Client: Which part of the target does this binder cover? The target is the thiamine biosynthesis protein ThiS from Methanobacterium, and the binder is a 79-residue minibinder.

Target sequence: MHIIITDGMGNNTKKEIAGDELTGKEVMHKLGISLFEGTIIKNGEIVRESEILSSRDEIKILKMIHGG

Starting binder sequence: NEEEEEEAEEEEEEEGLSDEEAIRKLSRIIRKNSRAYRRYKRRHRRNPGDRELRQLVRWMRIALRRNRRRYERRAARLA

In silico complex, binder last:
């Protein structure tokens, strides 16, 4: 499953995690990202941590930049 | 029309944090995200035709609202 971690300013990091279907909570745990810090975006829409994410979805995690 | 009843039932708590620890973490994140949100909102005002920036500002607003609600719920439990 391919995940893009973005700050919305063109800073993107690509991650791969094992699994074809995972909940948003499971994805965030595997990435080590706090549910308070990351916002899950599935196919351009914000979803809850309970949403099932598949390897066919465009999955982004928005982490707002601090500082600057 | 109901505002956020489904979100109240499905709120995910970060396991392993006490309410006091979670409130402190949320307070820091909300402060940081509020600063970022104001910066991006100002940038959007200067570039109103930028669709990606408009969407980012919208996502940031929703993310802040979610964390503020998480904070309020835990604070109510301590009161």
């Amino acid at each position: 499953m391919h995940i893009i971690i973005t700050d919305g300013m063109g800073n993107n990091t690509k991650k791969e995690i094992a699994g074809d279907e995972l909940t948003g909570k499971e994805v965030m745990h595997k990435l080590g990202i706090s549910l308070f810090e990351g916002t899950i975006i599935k196919n351009g829409e914000i979803v809850r941590e309970s949403e099932i994410l598949s390897s066919r979805d465009e999955i982004k995690i928005l982490k707002m930049i601090h500082g600057g | 029309n109901e505002e956020e009843e489904e979100e109240a039932e499905e709120e995910e708590e970060e396991e392993g944090l006490s309410d006091e620890e979670a409130i402190r973490k949320l307070s820091r994140i909300i402060r940081k995200n509020s600063r970022a949100y104001r910066r991006y909102k100002r940038r959007h005002r200067r570039n109103p035709g930028d669709r990606e920036l408009r969407q980012l500002v919208r996502w940031m607003r929703i993310a802040l609202r979610r964390n503020r609600r998480r904070y309020e719920r835990r604070a109510a439990r301590l009161a």

Consultant: It covers a patchwork of loops and strands. The target's F36 sits among all three binder helices, with S34 and L35 beside it. The third helix lies over the target's I41, I46 and L62, the second and third reach its M64, and the first passes its R48. Every structure here, and every gain, loss or lack of change, is computed rather than measured.

Client: What happens with L26K and N33Y in the binder?

Consultant: Predicted affinity falls sharply, and no reliable bound arrangement emerges. In the second helix, L26 lies against the target's F36 and N33 against its M64. Lysine brings charge to a hydrophobic contact, while tyrosine needs much more room than asparagine. Either could be responsible, so the starting design remains the running best.

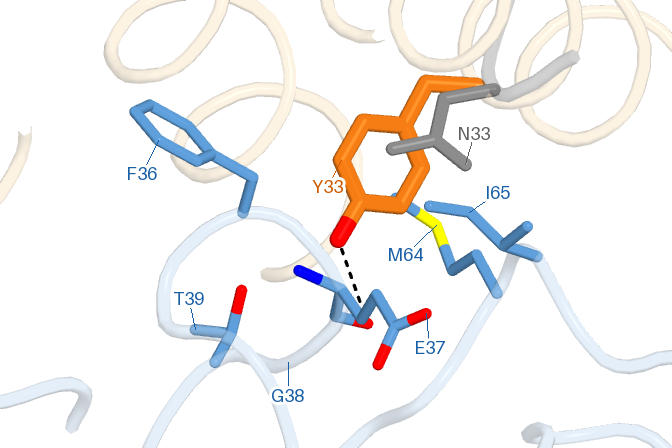
N33Y near the target's E37, T39 and M64, with the old side chain gray, the new one orange and target residues blue. In every panel, a dashed line is a polar contact in that particular model; some don't hold up in repeat predictions, and the text doesn't count them.

Client: How about K25Y with L26D?

Consultant: There is a large fall in predicted affinity, again without a credible complex. The binder's K25 normally hydrogen bonds to the target's S34 and joins L26 against the target's F36. Both designs that put a charge at position 26 fare badly, which suggests it should stay hydrophobic, although neither tests that mutation alone.

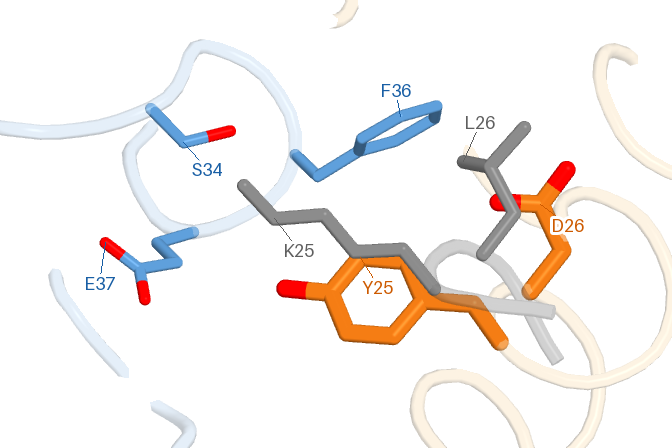
K25Y and L26D beside the target's S34, F36 and E37.

Client: And I29V?

Consultant: Predicted affinity rises, making this the running best. In the second helix, isoleucine rests on the target's F36 and E37, whereas valine, one carbon smaller, only grazes them. Less contact does not by itself explain a gain, but the smaller side chain may let its neighbours settle more comfortably.

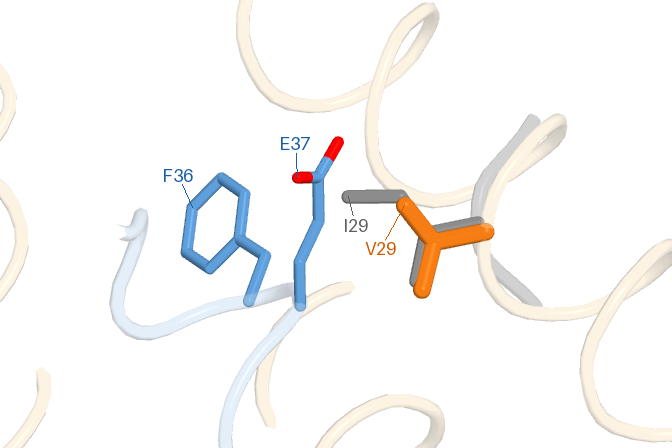
I29V next to the target's F36 and E37.

Client: What if E14Y and A36V are added to that?

Consultant: Predicted affinity rises substantially. In the running best, the first helix's E14 leans on the target's K25. Tyrosine extends across the target's K25, M28, H29 and L35, and hydrogen bonds to the backbone of its M28, H29 and I33. A ring with a polar tip suits such a patch, where nonpolar surface adjoins available backbone. In the second helix, valine turns alanine's faint touch on the target's M64 into proper packing.

Elsewhere, the binder's E15 meets the target's S34 and the binder's K32 meets the target's I65. The binder's R66 leaves the target's I46 and V47 for a salt bridge with its E49. The two mutations cannot be credited separately, and both join I29V in the new running best.

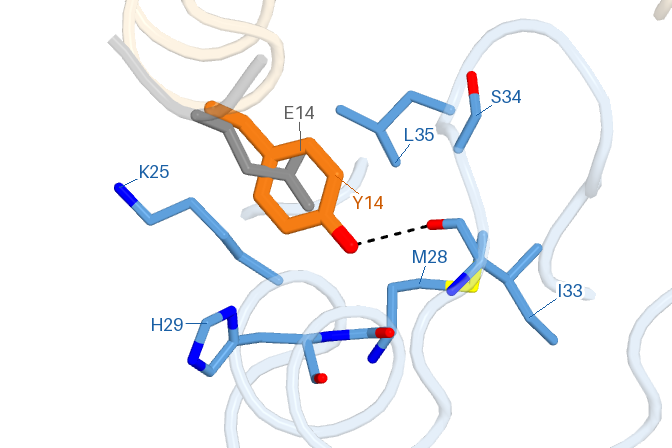
E14Y among the target's K25, M28, H29, I33 and L35.

Client: What do E3R and E11P do to that design?

Consultant: They bring a steep fall in predicted affinity. Both are in the first helix. E3 only brushes the target's R48, and arginine makes no lasting contact. E11 lies on the target's L35 and F36, while proline keeps L35 but exchanges F36 for the target's E49. The binder's Y14 also loses its contacts with the target's M28 and its hydrogen bond to the target's H29. Proline lacks the amide hydrogen a helix needs, so distortion is a plausible contributor.

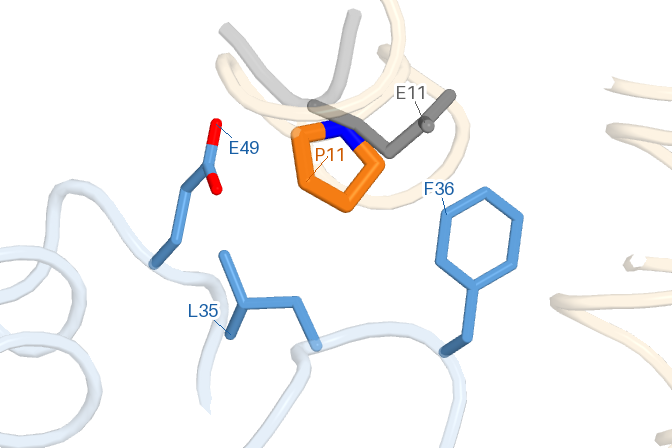
E11P near the target's L35, F36 and E49.

Client: What about K25V and R70L?

Consultant: Predicted affinity falls a long way, and the binder has no dependable placement. Its K25 and R70 both lay long side chains against the target's F36, and R70, in the third helix, also hydrogen bonds to the target's L35 backbone. The replacements are shorter, and leucine's side chain cannot make that bond. Extra hydrophobicity may be a poor trade for reach here.

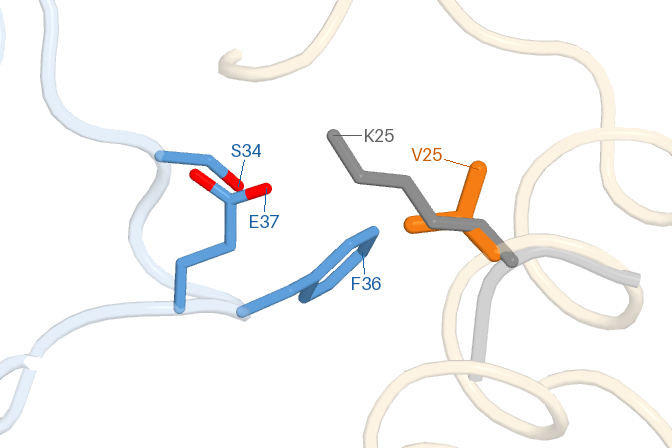
K25V beside the target's S34, F36 and E37.

Client: Suppose the mutations are L56H and R70E.

Consultant: Predicted affinity falls heavily. In the third helix, L56 sits against the target's G8 and L62, where the more polar histidine finds no stable contact. Glutamate at 70 hardly reaches the target's F36 and cannot donate arginine's hydrogen bond to the L35 backbone. The binder shifts, and its E7 and E11 lose their packing too. Either substitution could set this off.

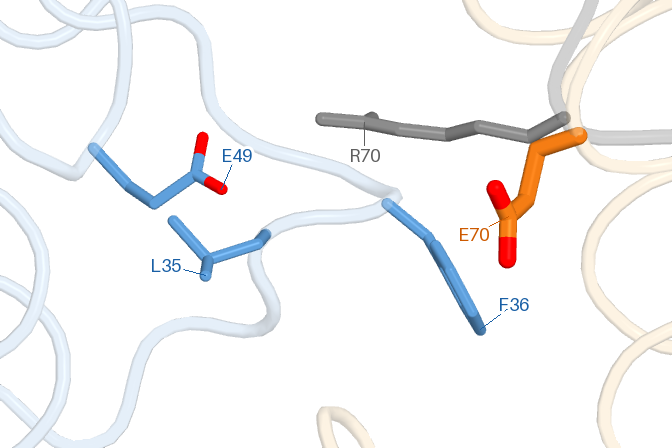
R70E near the target's L35, F36 and E49.

Client: How does E7L with N67K fare?

Consultant: The fall in predicted affinity is large. E7, in the first helix, lies along the target's R48 but also near the like-charged E49. Leucine removes that repulsion, yet scarcely touches R48. In the third helix, N67 hydrogen bonds to the target's F36 backbone, while the longer lysine bonds to its T39 instead. The binder's R66 loses its salt bridge as well, so the new hydrogen bond apparently does not make up for what goes.

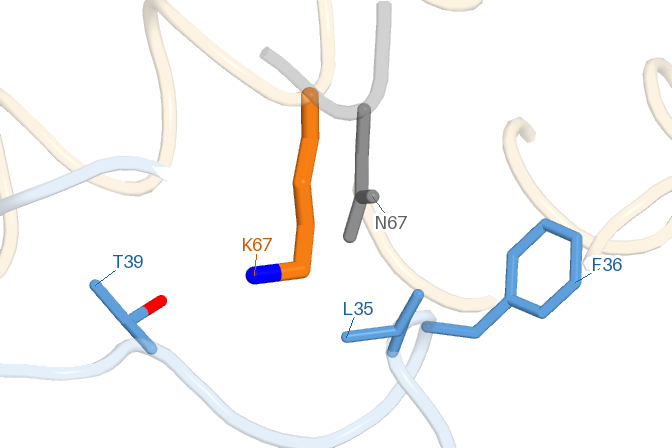
N67K with the target's L35, F36 and T39.

Client: What does R28G do?

Consultant: Predicted affinity is essentially unchanged. Neither arginine nor glycine at this second-helix position makes a sustained contact with the target, which probably explains the tolerance. The running best keeps R28.

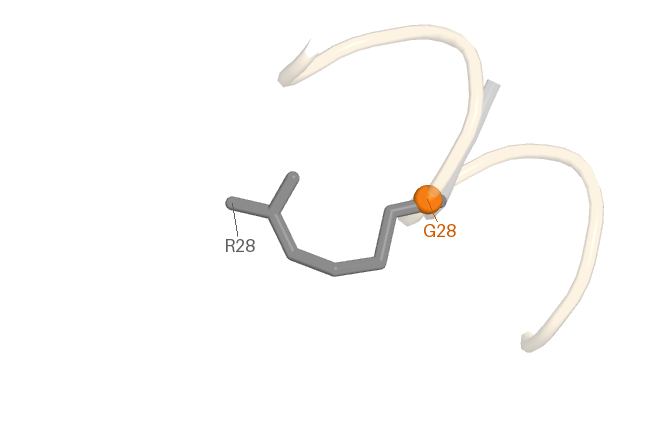
R28G, with no target residue close enough to be drawn.

Client: And E13P?

Consultant: Predicted affinity falls markedly. The binder's E13 only skims the target's K25, and proline adds faint contacts with the target's L35 and E49. The losses lie nearby, as the binder's E7 leaves the target's R48 and the binder's E11 leaves the target's L35 and F36. Proline probably disturbs the first helix, showing how a residue with little contact can still matter to those around it.

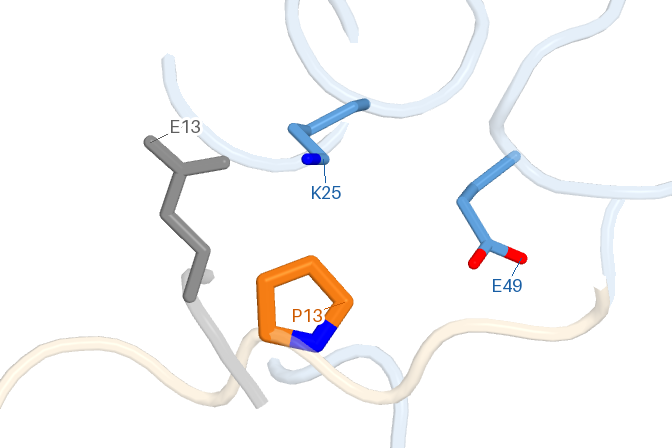
E13P near the target's K25 and E49.

Client: What is the effect of E10A?

Consultant: Predicted affinity falls considerably. The first helix's E10 sits near the target's E49, so removing its charge might seem helpful. But alanine makes only glancing contact with the target's K25 and E49, while the binder's E15 and V29 lose the target's F36 and the binder's K32 loses the target's I65. The local contacts do not explain these wider losses.

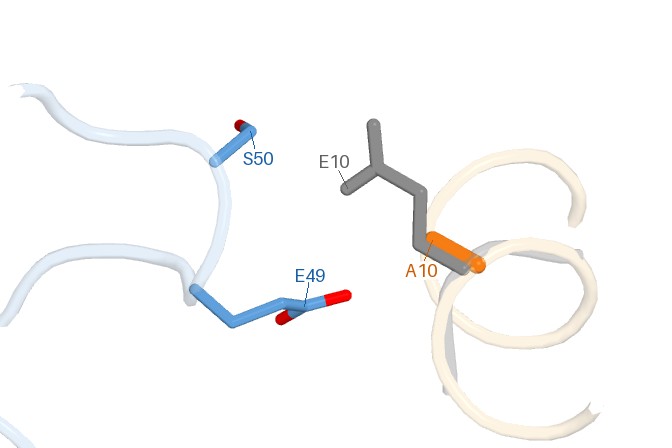
E10A beside the target's E49 and S50.

Client: How about A22V?

Consultant: Here predicted affinity falls by a wide margin. Alanine and valine both contact the target's F36 from the second helix, but the first helix rearranges. The binder's E7 and E11 lose their packing, while its E6, E9 and E12 pick up the target's R48, S50 and K25, respectively. The likely reading is that the space beside F36 is too tight for a branched side chain.

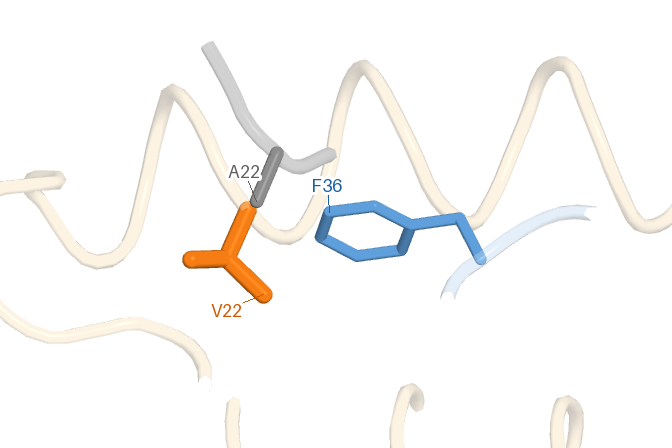
A22V against the target's F36.

Client: What does E11L give?

Consultant: A large fall in predicted affinity. Like proline at this position, leucine keeps the target's L35 and swaps its F36 for E49. The binder's Y14 loses the target's M28 and its hydrogen bond to the target's I33 backbone. Leucine is comfortable in helices, so helix breaking cannot be the common explanation. Glutamate itself seems to help hold this region in place.

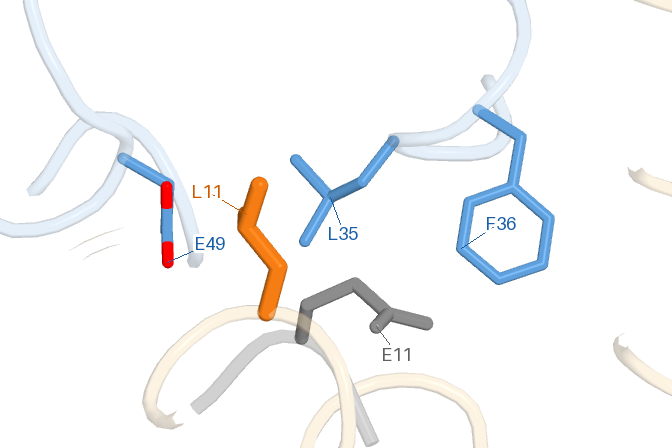
E11L near the target's L35, F36 and E49.

Client: What happens when E13P and N67K are combined?

Consultant: Predicted affinity falls steeply, and the binder moves on the target. Proline now rests on the target's E49, and lysine again exchanges the target's F36 backbone for its T39. The binder's Y14 and L17 move onto F36 as its E11 comes away. E13P causes a large fall alone, so this says little about lysine's own effect.

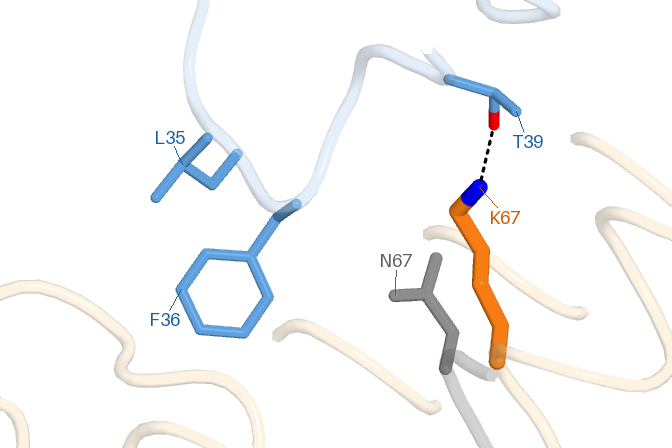
N67K beside the target's L35, F36 and T39.

Client: And E13P with R28G?

Consultant: Predicted affinity again falls far below the running best. Neither new residue holds a contact with the target, and the binder's E7 and E11 lose the same packing as with E13P alone. Since R28G is neutral by itself, proline is the probable cause.

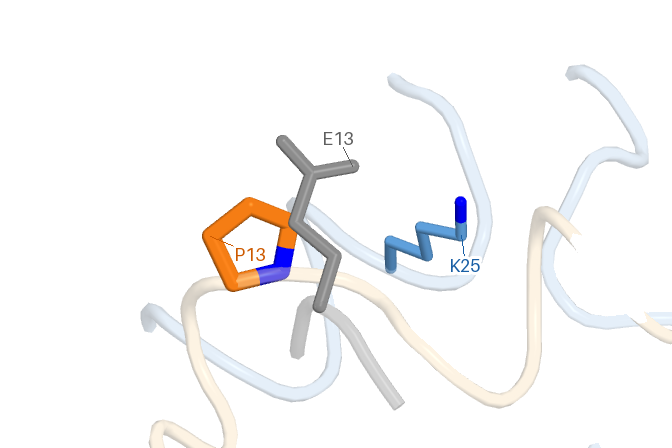
E13P near the target's K25.

Client: What about E2A and E11P?

Consultant: Predicted affinity falls drastically, with no trustworthy complex to inspect. The binder's E2 has no regular target contact to lose, whereas E11 lies on the target's L35 and F36. The other designs altering position 11 make proline the stronger suspect, though a contribution from E2A cannot be excluded.

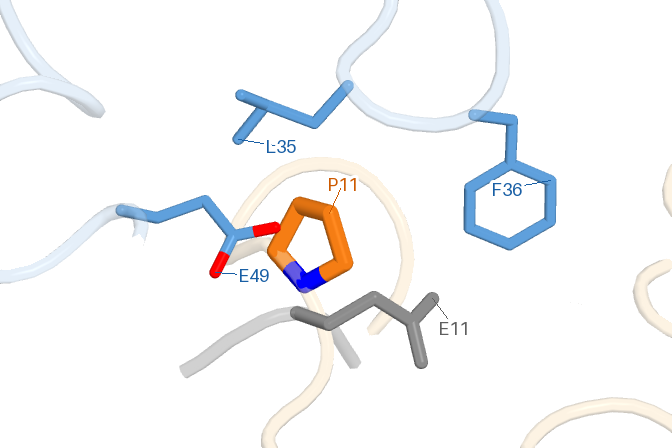
E11P with the target's L35, F36 and E49.

Client: How do N33R and R66L turn out?

Consultant: Predicted affinity falls, though less severely. The binder's N33 lies on the target's M64 and I65. Arginine keeps M64 and reaches further, hydrogen bonding to the target's T39 and the backbone of its E37 and L62. However, leucine at 66 gives up the salt bridge to the target's E49 without a replacement contact, and the binder's L56 loses the target's L62. Those losses may outweigh the new bonds, but arginine's own value remains unresolved.

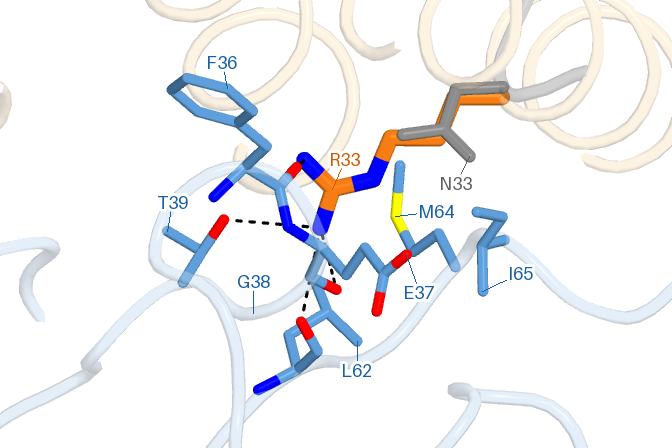
N33R among the target's E37, T39, L62, M64 and I65.

Client: And L56F?

Consultant: Predicted affinity holds roughly level. Phenylalanine covers the target's G8 and L62 just as leucine does, and the binder's Y40 gains a hydrogen bond to the target's M9 backbone. The site appears to accept either hydrophobic side chain, and the running best retains leucine.

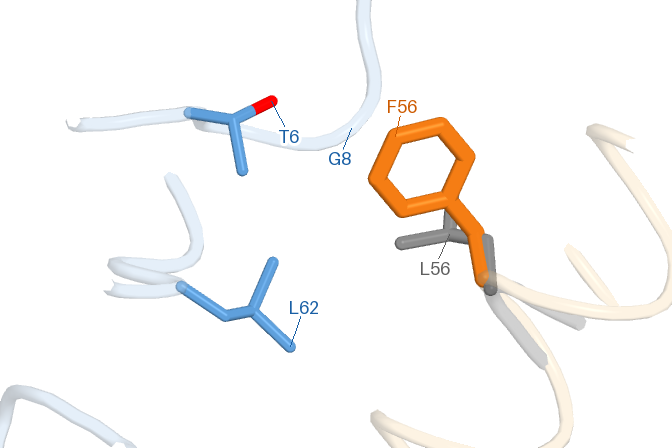
L56F near the target's T6, G8 and L62.

Client: Which design is best overall?

Consultant: The one carrying I29V, E14Y and A36V, whose predicted affinity is far above the start and whose interface is modelled with confidence.

Final binder sequence: NEEEEEEAEEEEEYEGLSDEEAIRKLSRVIRKNSRVYRRYKRRHRRNPGDRELRQLVRWMRIALRRNRRRYERRAARLA

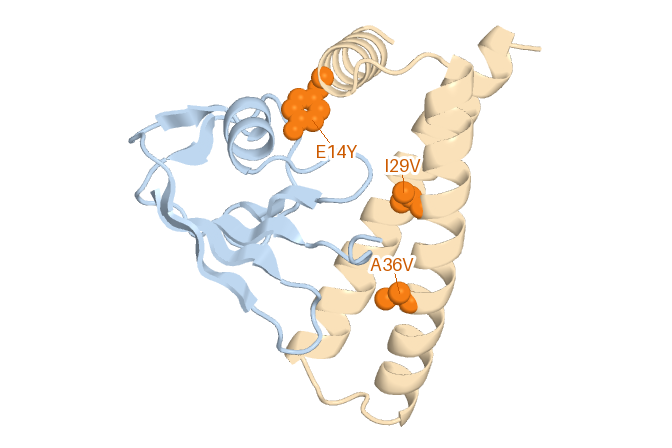
The final complex, with the target pale blue, the binder pale orange and the side chains that differ from the start as orange spheres.

Client: So what does this target want from a binder?

Consultant: The predictions favor a close fit around the target's F36, with a small A22, valine over isoleucine at 29, a hydrophobic L26 and the long K25 and R70 on the binder. They favor tyrosine at 14, for the target's helix and adjoining backbone, together with valine at 36 against the target's M64. Binder position 56 takes leucine or phenylalanine. The binder's W59 and I62 cover the hydrophobic patch around the target's I46, although no design tests them.

The favored design also keeps polar side chains that reach specific partners: the binder's E15, N67 and R70 bond to the target's S34 to F36 stretch, and its R66 pairs with the target's E49. The predictions argue against proline in the first helix, extra bulk at 22, and replacing the glutamates at 10 and 11. Charge at 26 and loss of arginine at 66 or 70 also look unfavorable, though that evidence comes only from paired mutations.